Scientist: The target is a DUF2188 domain-containing protein from Actinomycetes: MEGDVETLYENQLWKNRVEGHQRAANTAKSRAEAVKTGRHMAKARRSVHTVRAEDGTVASRDDYRTSRRGVPLPLE

The starting antibody Fv, numbered sequentially along each chain, is: VH: EVQLQQSGPELVKPGASVKISCKASGYTFTTHEINWMKQSPEKSLEWIGEIDPVDDKTTDNQKFKAKATLTVDKSSSTAYMQLKSLTSEDSAVYYCARLLDGYWGQGTSVTVSS VL: DIVLTQSPASLAVSLGQRATISCRASESLLKAGVNFLQWYQQKPGQPPKVLIYAASKLESGVPARFSGSGSGTDFSLNIHPVEEDDIAMYFCQQDVSPPDTFGGGTKLEIK

The predicted pose of the binder on its target:
Amino acid sequence: MEGDVETLYENQLWKNRVEGHQRAANTAKSRAEAVKTGRHMAKARRSVHTVRAEDGTVASRDDYRTSRRGVPLPLE
Amino acid sequence: EVQLQQSGPELVKPGASVKISCKASGYTFTTHEINWMKQSPEKSLEWIGEIDPVDDKTTDNQKFKAKATLTVDKSSSTAYMQLKSLTSEDSAVYYCARLLDGYWGQGTSVTVSS
Amino acid sequence: DIVLTQSPASLAVSLGQRATISCRASESLLKAGVNFLQWYQQKPGQPPKVLIYAASKLESGVPARFSGSGSGTDFSLNIHPVEEDDIAMYFCQQDVSPPDTFGGGTKLEIK
Repeated sequence: MEGDVETLYENQLWKNRVEGHQRAANTAKSRAEAVKTGRHMAKARRSVHTVRAEDGTVASRDDYRTSRRGVPLPLE
Repeated sequence: EVQLQQSGPELVKPGASVKISCKASGYTFTTHEINWMKQSPEKSLEWIGEIDPVDDKTTDNQKFKAKATLTVDKSSSTAYMQLKSLTSEDSAVYYCARLLDGYWGQGTSVTVSS
Repeated sequence: DIVLTQSPASLAVSLGQRATISCRASESLLKAGVNFLQWYQQKPGQPPKVLIYAASKLESGVPARFSGSGSGTDFSLNIHPVEEDDIAMYFCQQDVSPPDTFGGGTKLEIK
């Protein structure tokens, strides 16, 4: 969905990307930093936060659309 | 429901070590980092560090690097913090948390008495 | 390390009035369009409870009489109207850059 946040590993950097935007919103060298930033972004936007593992598989999805503490979603 | 259940209070002598447990339930343990905080008797809070259960990597507050060791056991969904070489300055309440989402353990009181 | 300076250290407010607590950061807390600043309430014997995240967003289950404002380095928590249940310690906290740090706290009392 537009506004959803995806934390992913690409070109040896962790990145946060907002769905509907062409460029990554930010990058980080560590997974922990990127995931924290992405979660803040998704929570503030009241959107879904998807975290991908280094291999591209979905590791988690948390839904902040109706709960500010997040609700886990199926990985699909 | 997400819950973080910590081990019980510790009364120990100077120089000893303690290991505090934090058992997670209500979510998939590997999806979120576990943070650890110290709260002194004056009620000031200090962040000790966090551990990512995916790869066991930590981000540590340098102040606590020599004092605290953070580990996880994925098979039991439990995070641990070991405090070593205890002194009276280590007497505090220690919390584990999924910090940003506001899920905190109940706290573990550590009292170091000579 | 980012220092968070809270003021006042203690505050006595009459029931029904407004309480305002300040938090000033030594560096900007703004990253990726979000202020990495939370407000916590803590009652004796309990863990802290998040009231406000992202400087101004209300956490689930928190009454609307709590509000947060500010950006960058200067932030405020506002409580209006103050109720007896609001007697507690209040802390600001940043997680924009490790180590995470907390303000020194503000004790709210009813006079």

Colleague: Nothing here is measured: structures are predicted, and each effect is judged by a computed score.

Scientist: The first trial pairs VH T31S with VH D101Y. What happens?

Colleague: VH T31 rests against target S60, while VH D101 hydrogen-bonds to target Y64 and, through its backbone, R69. The pair is predicted to be very harmful. No reliable binding arrangement emerges, and neither mutation can be singled out.

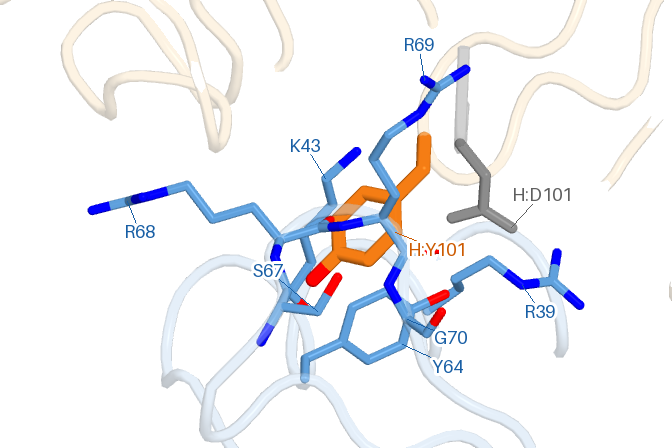
VH D101Y is overlaid on the earlier pose, with the old side chain gray, the new one orange, and target residues including K43, Y64 and R69 blue. Here and below, any dashes link polar atoms that lie close in one sampled model; some don't hold up in repeat predictions, and the text doesn't count them.

Scientist: What about VL L58Y with VL D95E?

Colleague: The VL L58 backbone hydrogen-bonds to target R68. VL D95, in CDR-L3, lies against target K36 and H40 and hydrogen-bonds to the latter. Predicted binding is greatly reduced, leaving the complex too uncertain to interpret.

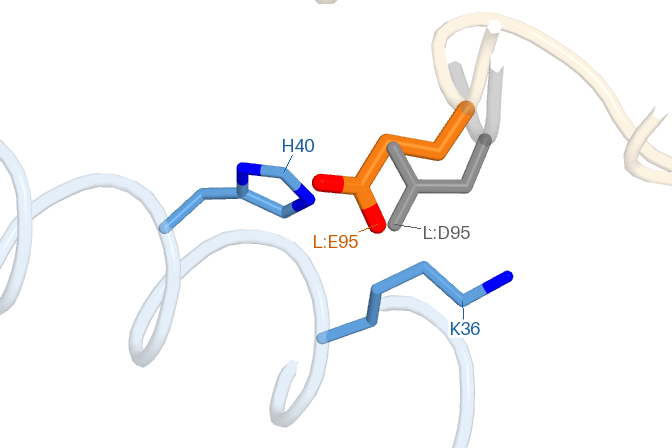
VL D95E is overlaid on the earlier pose beside target K36 and H40.

Scientist: And VH L100Y with VL D95Y?

Colleague: VH L100, in CDR-H3, touches target R39 and H40, with a backbone hydrogen bond to K43. VL D95 meets the same helix. This combination is expected to hurt badly, and the antibody has no dependable placement. Two bulky rings may crowd that helix.

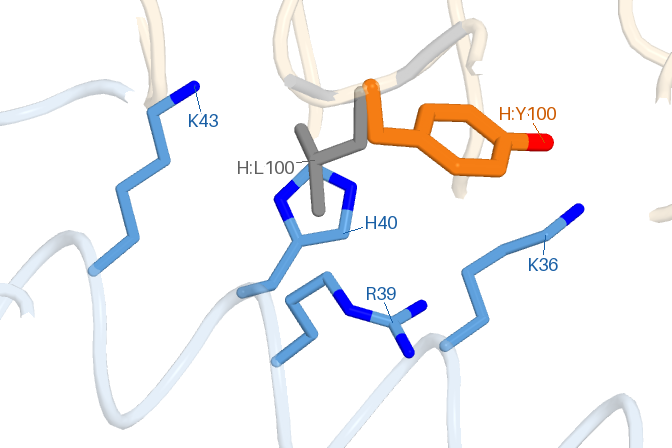
VH L100Y is superimposed on the earlier pose near target K36, R39, H40 and K43.

Scientist: Suppose VH L100Y comes with VL A32V instead?

Colleague: VL A32 touches target M41, next to the stretch VH L100 covers. The variant is far inferior by the score, with no trustworthy pose. The shared tyrosine is a suspect, but it is not tested alone.

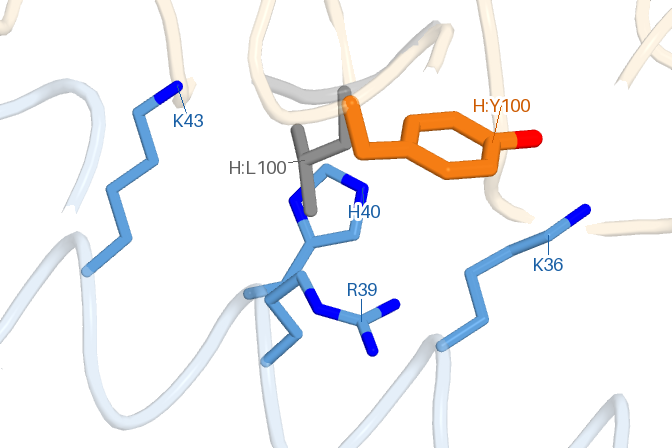
VH L100Y appears on the earlier pose with target K36, R39, H40 and K43.

Scientist: How do VH F29I and VH V54Y fare together?

Colleague: VH F29 has no consistent target contact, and VH V54, in CDR-H2, touches target R31. The pair is predicted to boost binding, and both enter the working design. VH Y54 reaches target A53 and A59 as well as R31, while VH I29 still makes no lasting contact. Elsewhere, VL V34 meets target H40 and VL E59 gains a salt bridge to target R69. The ring's broader packing is a plausible cause, though the mutations are not separated.

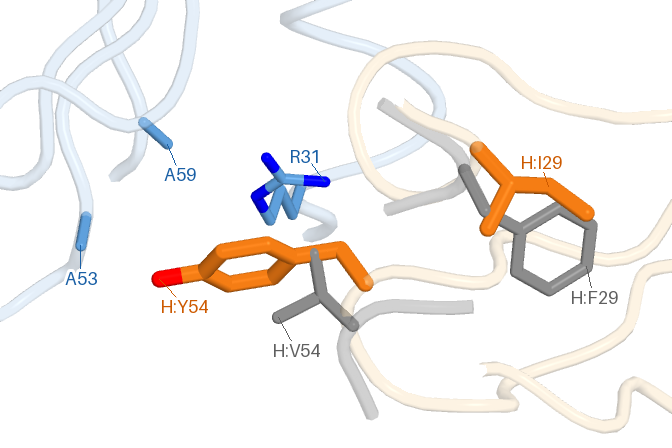
VH V54Y and VH F29I are shown with target R31, A53 and A59.

Scientist: What does VL D95E do alone?

Colleague: The aspartate sits against target K36 and H40, hydrogen-bonding to H40. Lengthening it is predicted to diminish binding sharply. Glutamate keeps the hydrogen bond but loses the packing, and VL V34 leaves target H40. New salt bridges, from VH E50 to target K36 and VL E59 to target K43, do not compensate. With charge preserved, side-chain length seems to matter.

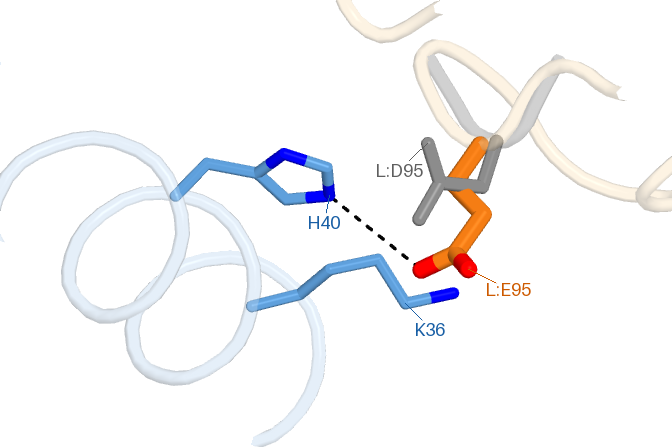
VL D95E is shown beside target K36 and H40.

Scientist: What about VH Y54Q plus VH L100K?

Colleague: VH Y54 covers target R31, A53 and A59, and VH L100 lies against target R39, H40 and K43. Replacing both is predicted to be severely harmful. No reliable pose results. Lysine may be repelled by this basic patch, but losing the ring could also contribute.

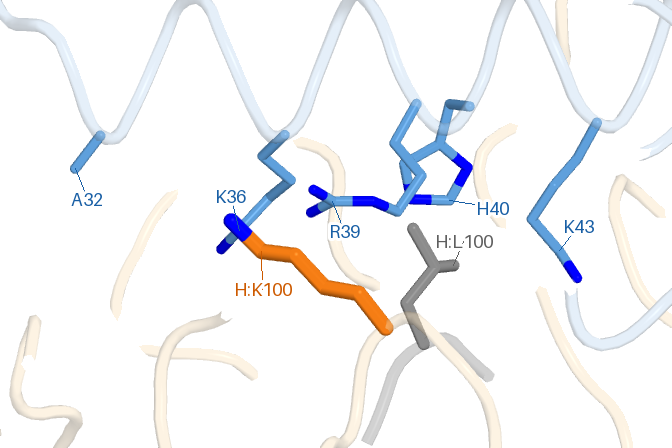
VH L100K is overlaid on the earlier pose near target R39, H40 and K43.

Scientist: And VL F36S?

Colleague: This CDR-L1 phenylalanine presses against target T37 and H40. With serine, predicted binding is much reduced. The antibody sits differently, and VL S36 only grazes target H40 and A44. A small polar group probably cannot replace the ring's support against the helix.

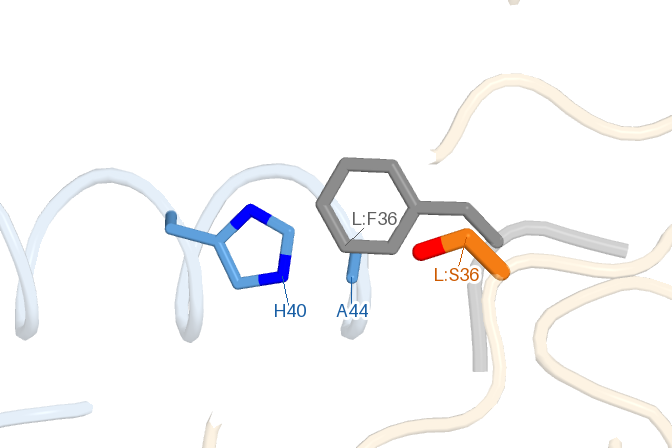
VL F36S is shown with target H40 and A44, with the old binder overlaid on the new pose.

Scientist: How about VH D101E with VL F36Y?

Colleague: In the working design, VH D101 forms a salt bridge with target K43 and hydrogen-bonds to Y64 and R69, while VL F36 touches target T37 and H40. Together the mutations are expected to hurt greatly. Both are chemically modest, yet the pose is too uncertain to assign new contacts or blame.

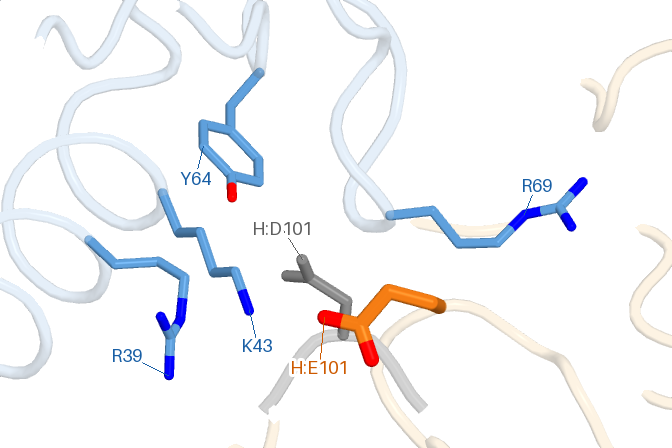
VH D101E is shown with target R39, K43, Y64 and R69.

Scientist: What does VL S60R change?

Colleague: The serine, in CDR-L2, only brushes target R68 in the working design. The mutation is predicted to be harmless but offers no clear gain, so it is not kept. Arginine hydrogen-bonds to the backbone of target T66, suggesting room for a longer side chain.

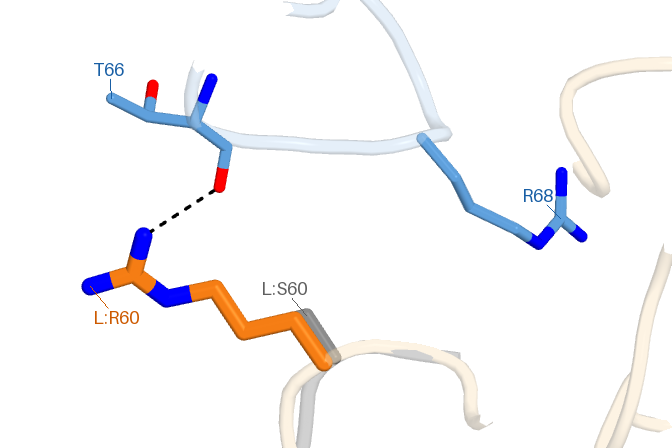
VL S60R is shown near target T66 and R68.

Scientist: And VH Y54K?

Colleague: The tyrosine spans target R31, A53 and A59. Lysine is inferior by the score. It finds no steady partner, and the salt bridge from VL E59 to target R69 disappears. A flexible positive chain probably suits the surface around target R31 less well than a ring.

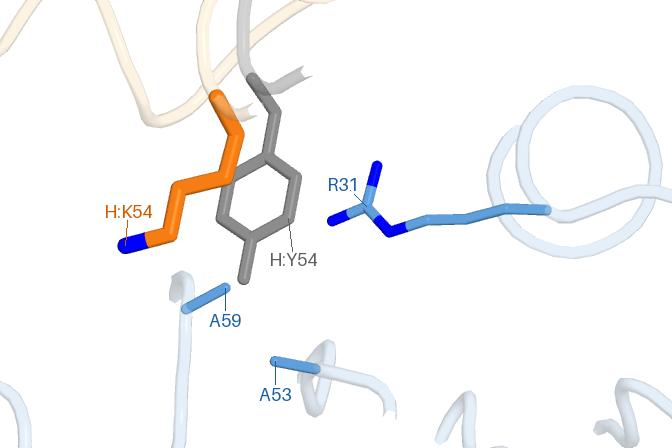
VH Y54K is shown with target R31, A53 and A59.

Scientist: What happens with VL F36Y by itself?

Colleague: It adds a hydroxyl to the ring that meets target T37 and H40, and is predicted to diminish binding greatly. Tyrosine retains only the H40 contact. VL A32, V34 and E59 also lose their interactions with target M41, H40 and R69, respectively. Taken with the serine result, this suggests a snug site for a nonpolar ring.

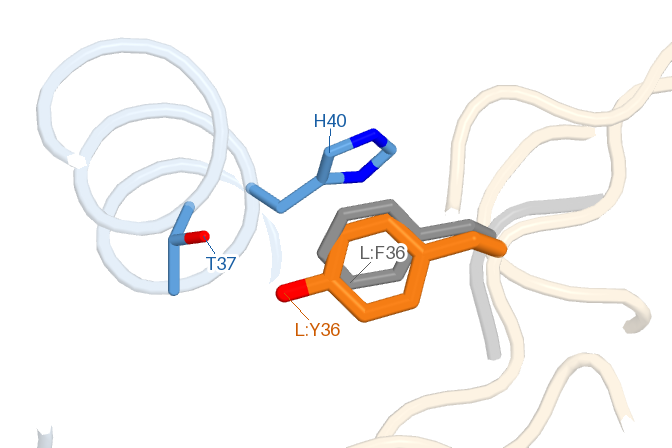
VL F36Y is shown beside target T37 and H40.

Scientist: What about VH D52A with VH Y103L?

Colleague: VH D52 makes a salt bridge to target R31, and VH Y103 leans on target R69. Predicted binding is essentially unchanged, and neither mutation is kept. VH A52 just grazes target A32, and VH L103 has no stable contact. VH Y54 also leaves target A59, VH D101 loses its bridge to target K43, and VH G102 loses its backbone bond to target R69. The contacts do not explain why this costs so little.

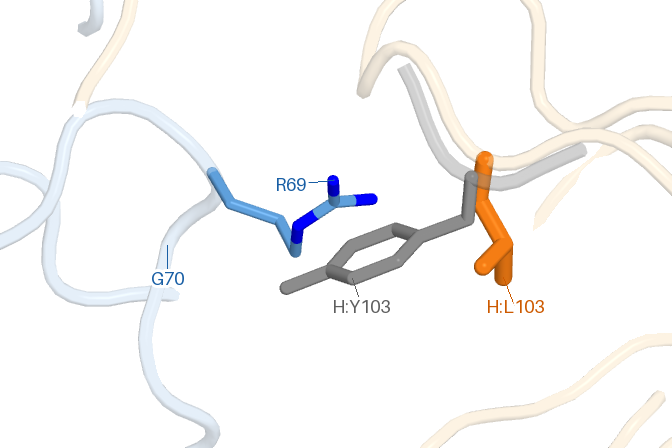
VH Y103L is shown with target R69 and G70.

Scientist: And VH D55N?

Colleague: This CDR-H2 aspartate makes only glancing contact with target R31. The mutation is predicted to be helpful and joins the working design. Asparagine removes a negative charge but touches target R31 just as lightly, so the contacts leave the gain unexplained.

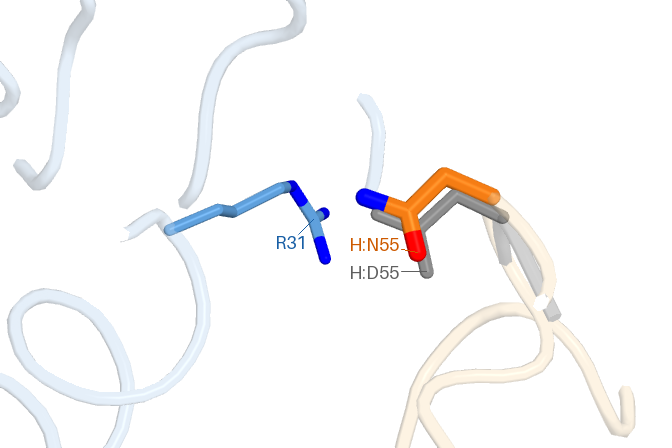
VH D55N is shown beside target R31.

Scientist: How does VL K57F fare?

Colleague: The lysine, in CDR-L2, skims target A44 and R68. Predicted binding is about the same, so the working design keeps lysine. Phenylalanine settles against both residues, but VL L58 loses its backbone hydrogen bond to target R68, perhaps cancelling the benefit.

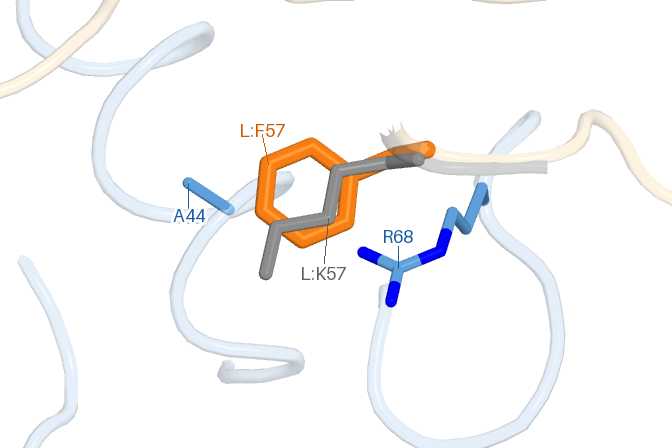
VL K57F is shown with target A44 and R68.

Scientist: Which design is best overall?

Colleague: The one carrying VH F29I, V54Y and D55N. It is far superior to the start by the score, with a confidently predicted interface. Its sequence is: VH: EVQLQQSGPELVKPGASVKISCKASGYTITTHEINWMKQSPEKSLEWIGEIDPYNDKTTDNQKFKAKATLTVDKSSSTAYMQLKSLTSEDSAVYYCARLLDGYWGQGTSVTVSS VL: DIVLTQSPASLAVSLGQRATISCRASESLLKAGVNFLQWYQQKPGQPPKVLIYAASKLESGVPARFSGSGSGTDFSLNIHPVEEDDIAMYFCQQDVSPPDTFGGGTKLEIK

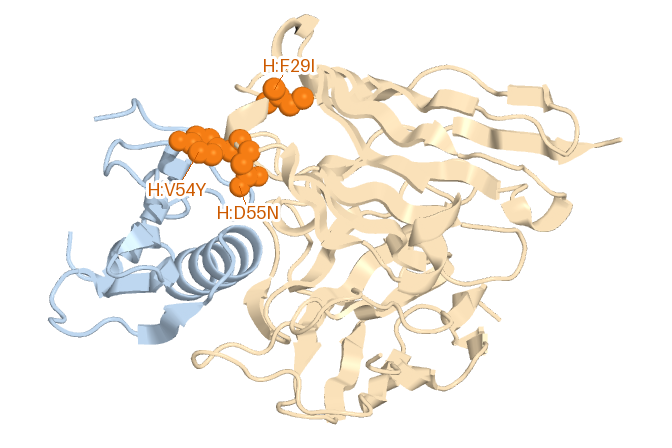
The final complex shows the target in pale blue, the binder in pale orange, and side chains that differ from the start as orange spheres.

Scientist: So what does this target want from a binder?

Colleague: The predictions favor a close fit around target H40, with phenylalanine at VL 36 and the short aspartate at VL 95. They also favor keeping leucine at VH 100 and aspartate at VH 101, though that evidence comes only from paired mutations. Acidic residues meet the target's positive charges: VH D101 pairs with target K43, VL D100 with target K36, and VL E59 with target R69. Near target R31, the preferred choices are a broad tyrosine ring at VH 54 and neutral asparagine at VH 55.

VL 57, VL 60, and the pair VH 52 and 103 tolerate the changes tried without clear benefit. The predictions argue against serine or tyrosine at VL 36, glutamate at VL 95, lysine at VH 54 and, less certainly, bulky or positive replacements at VH 100. Around target H40, even an extra hydroxyl or methylene can carry a large predicted cost.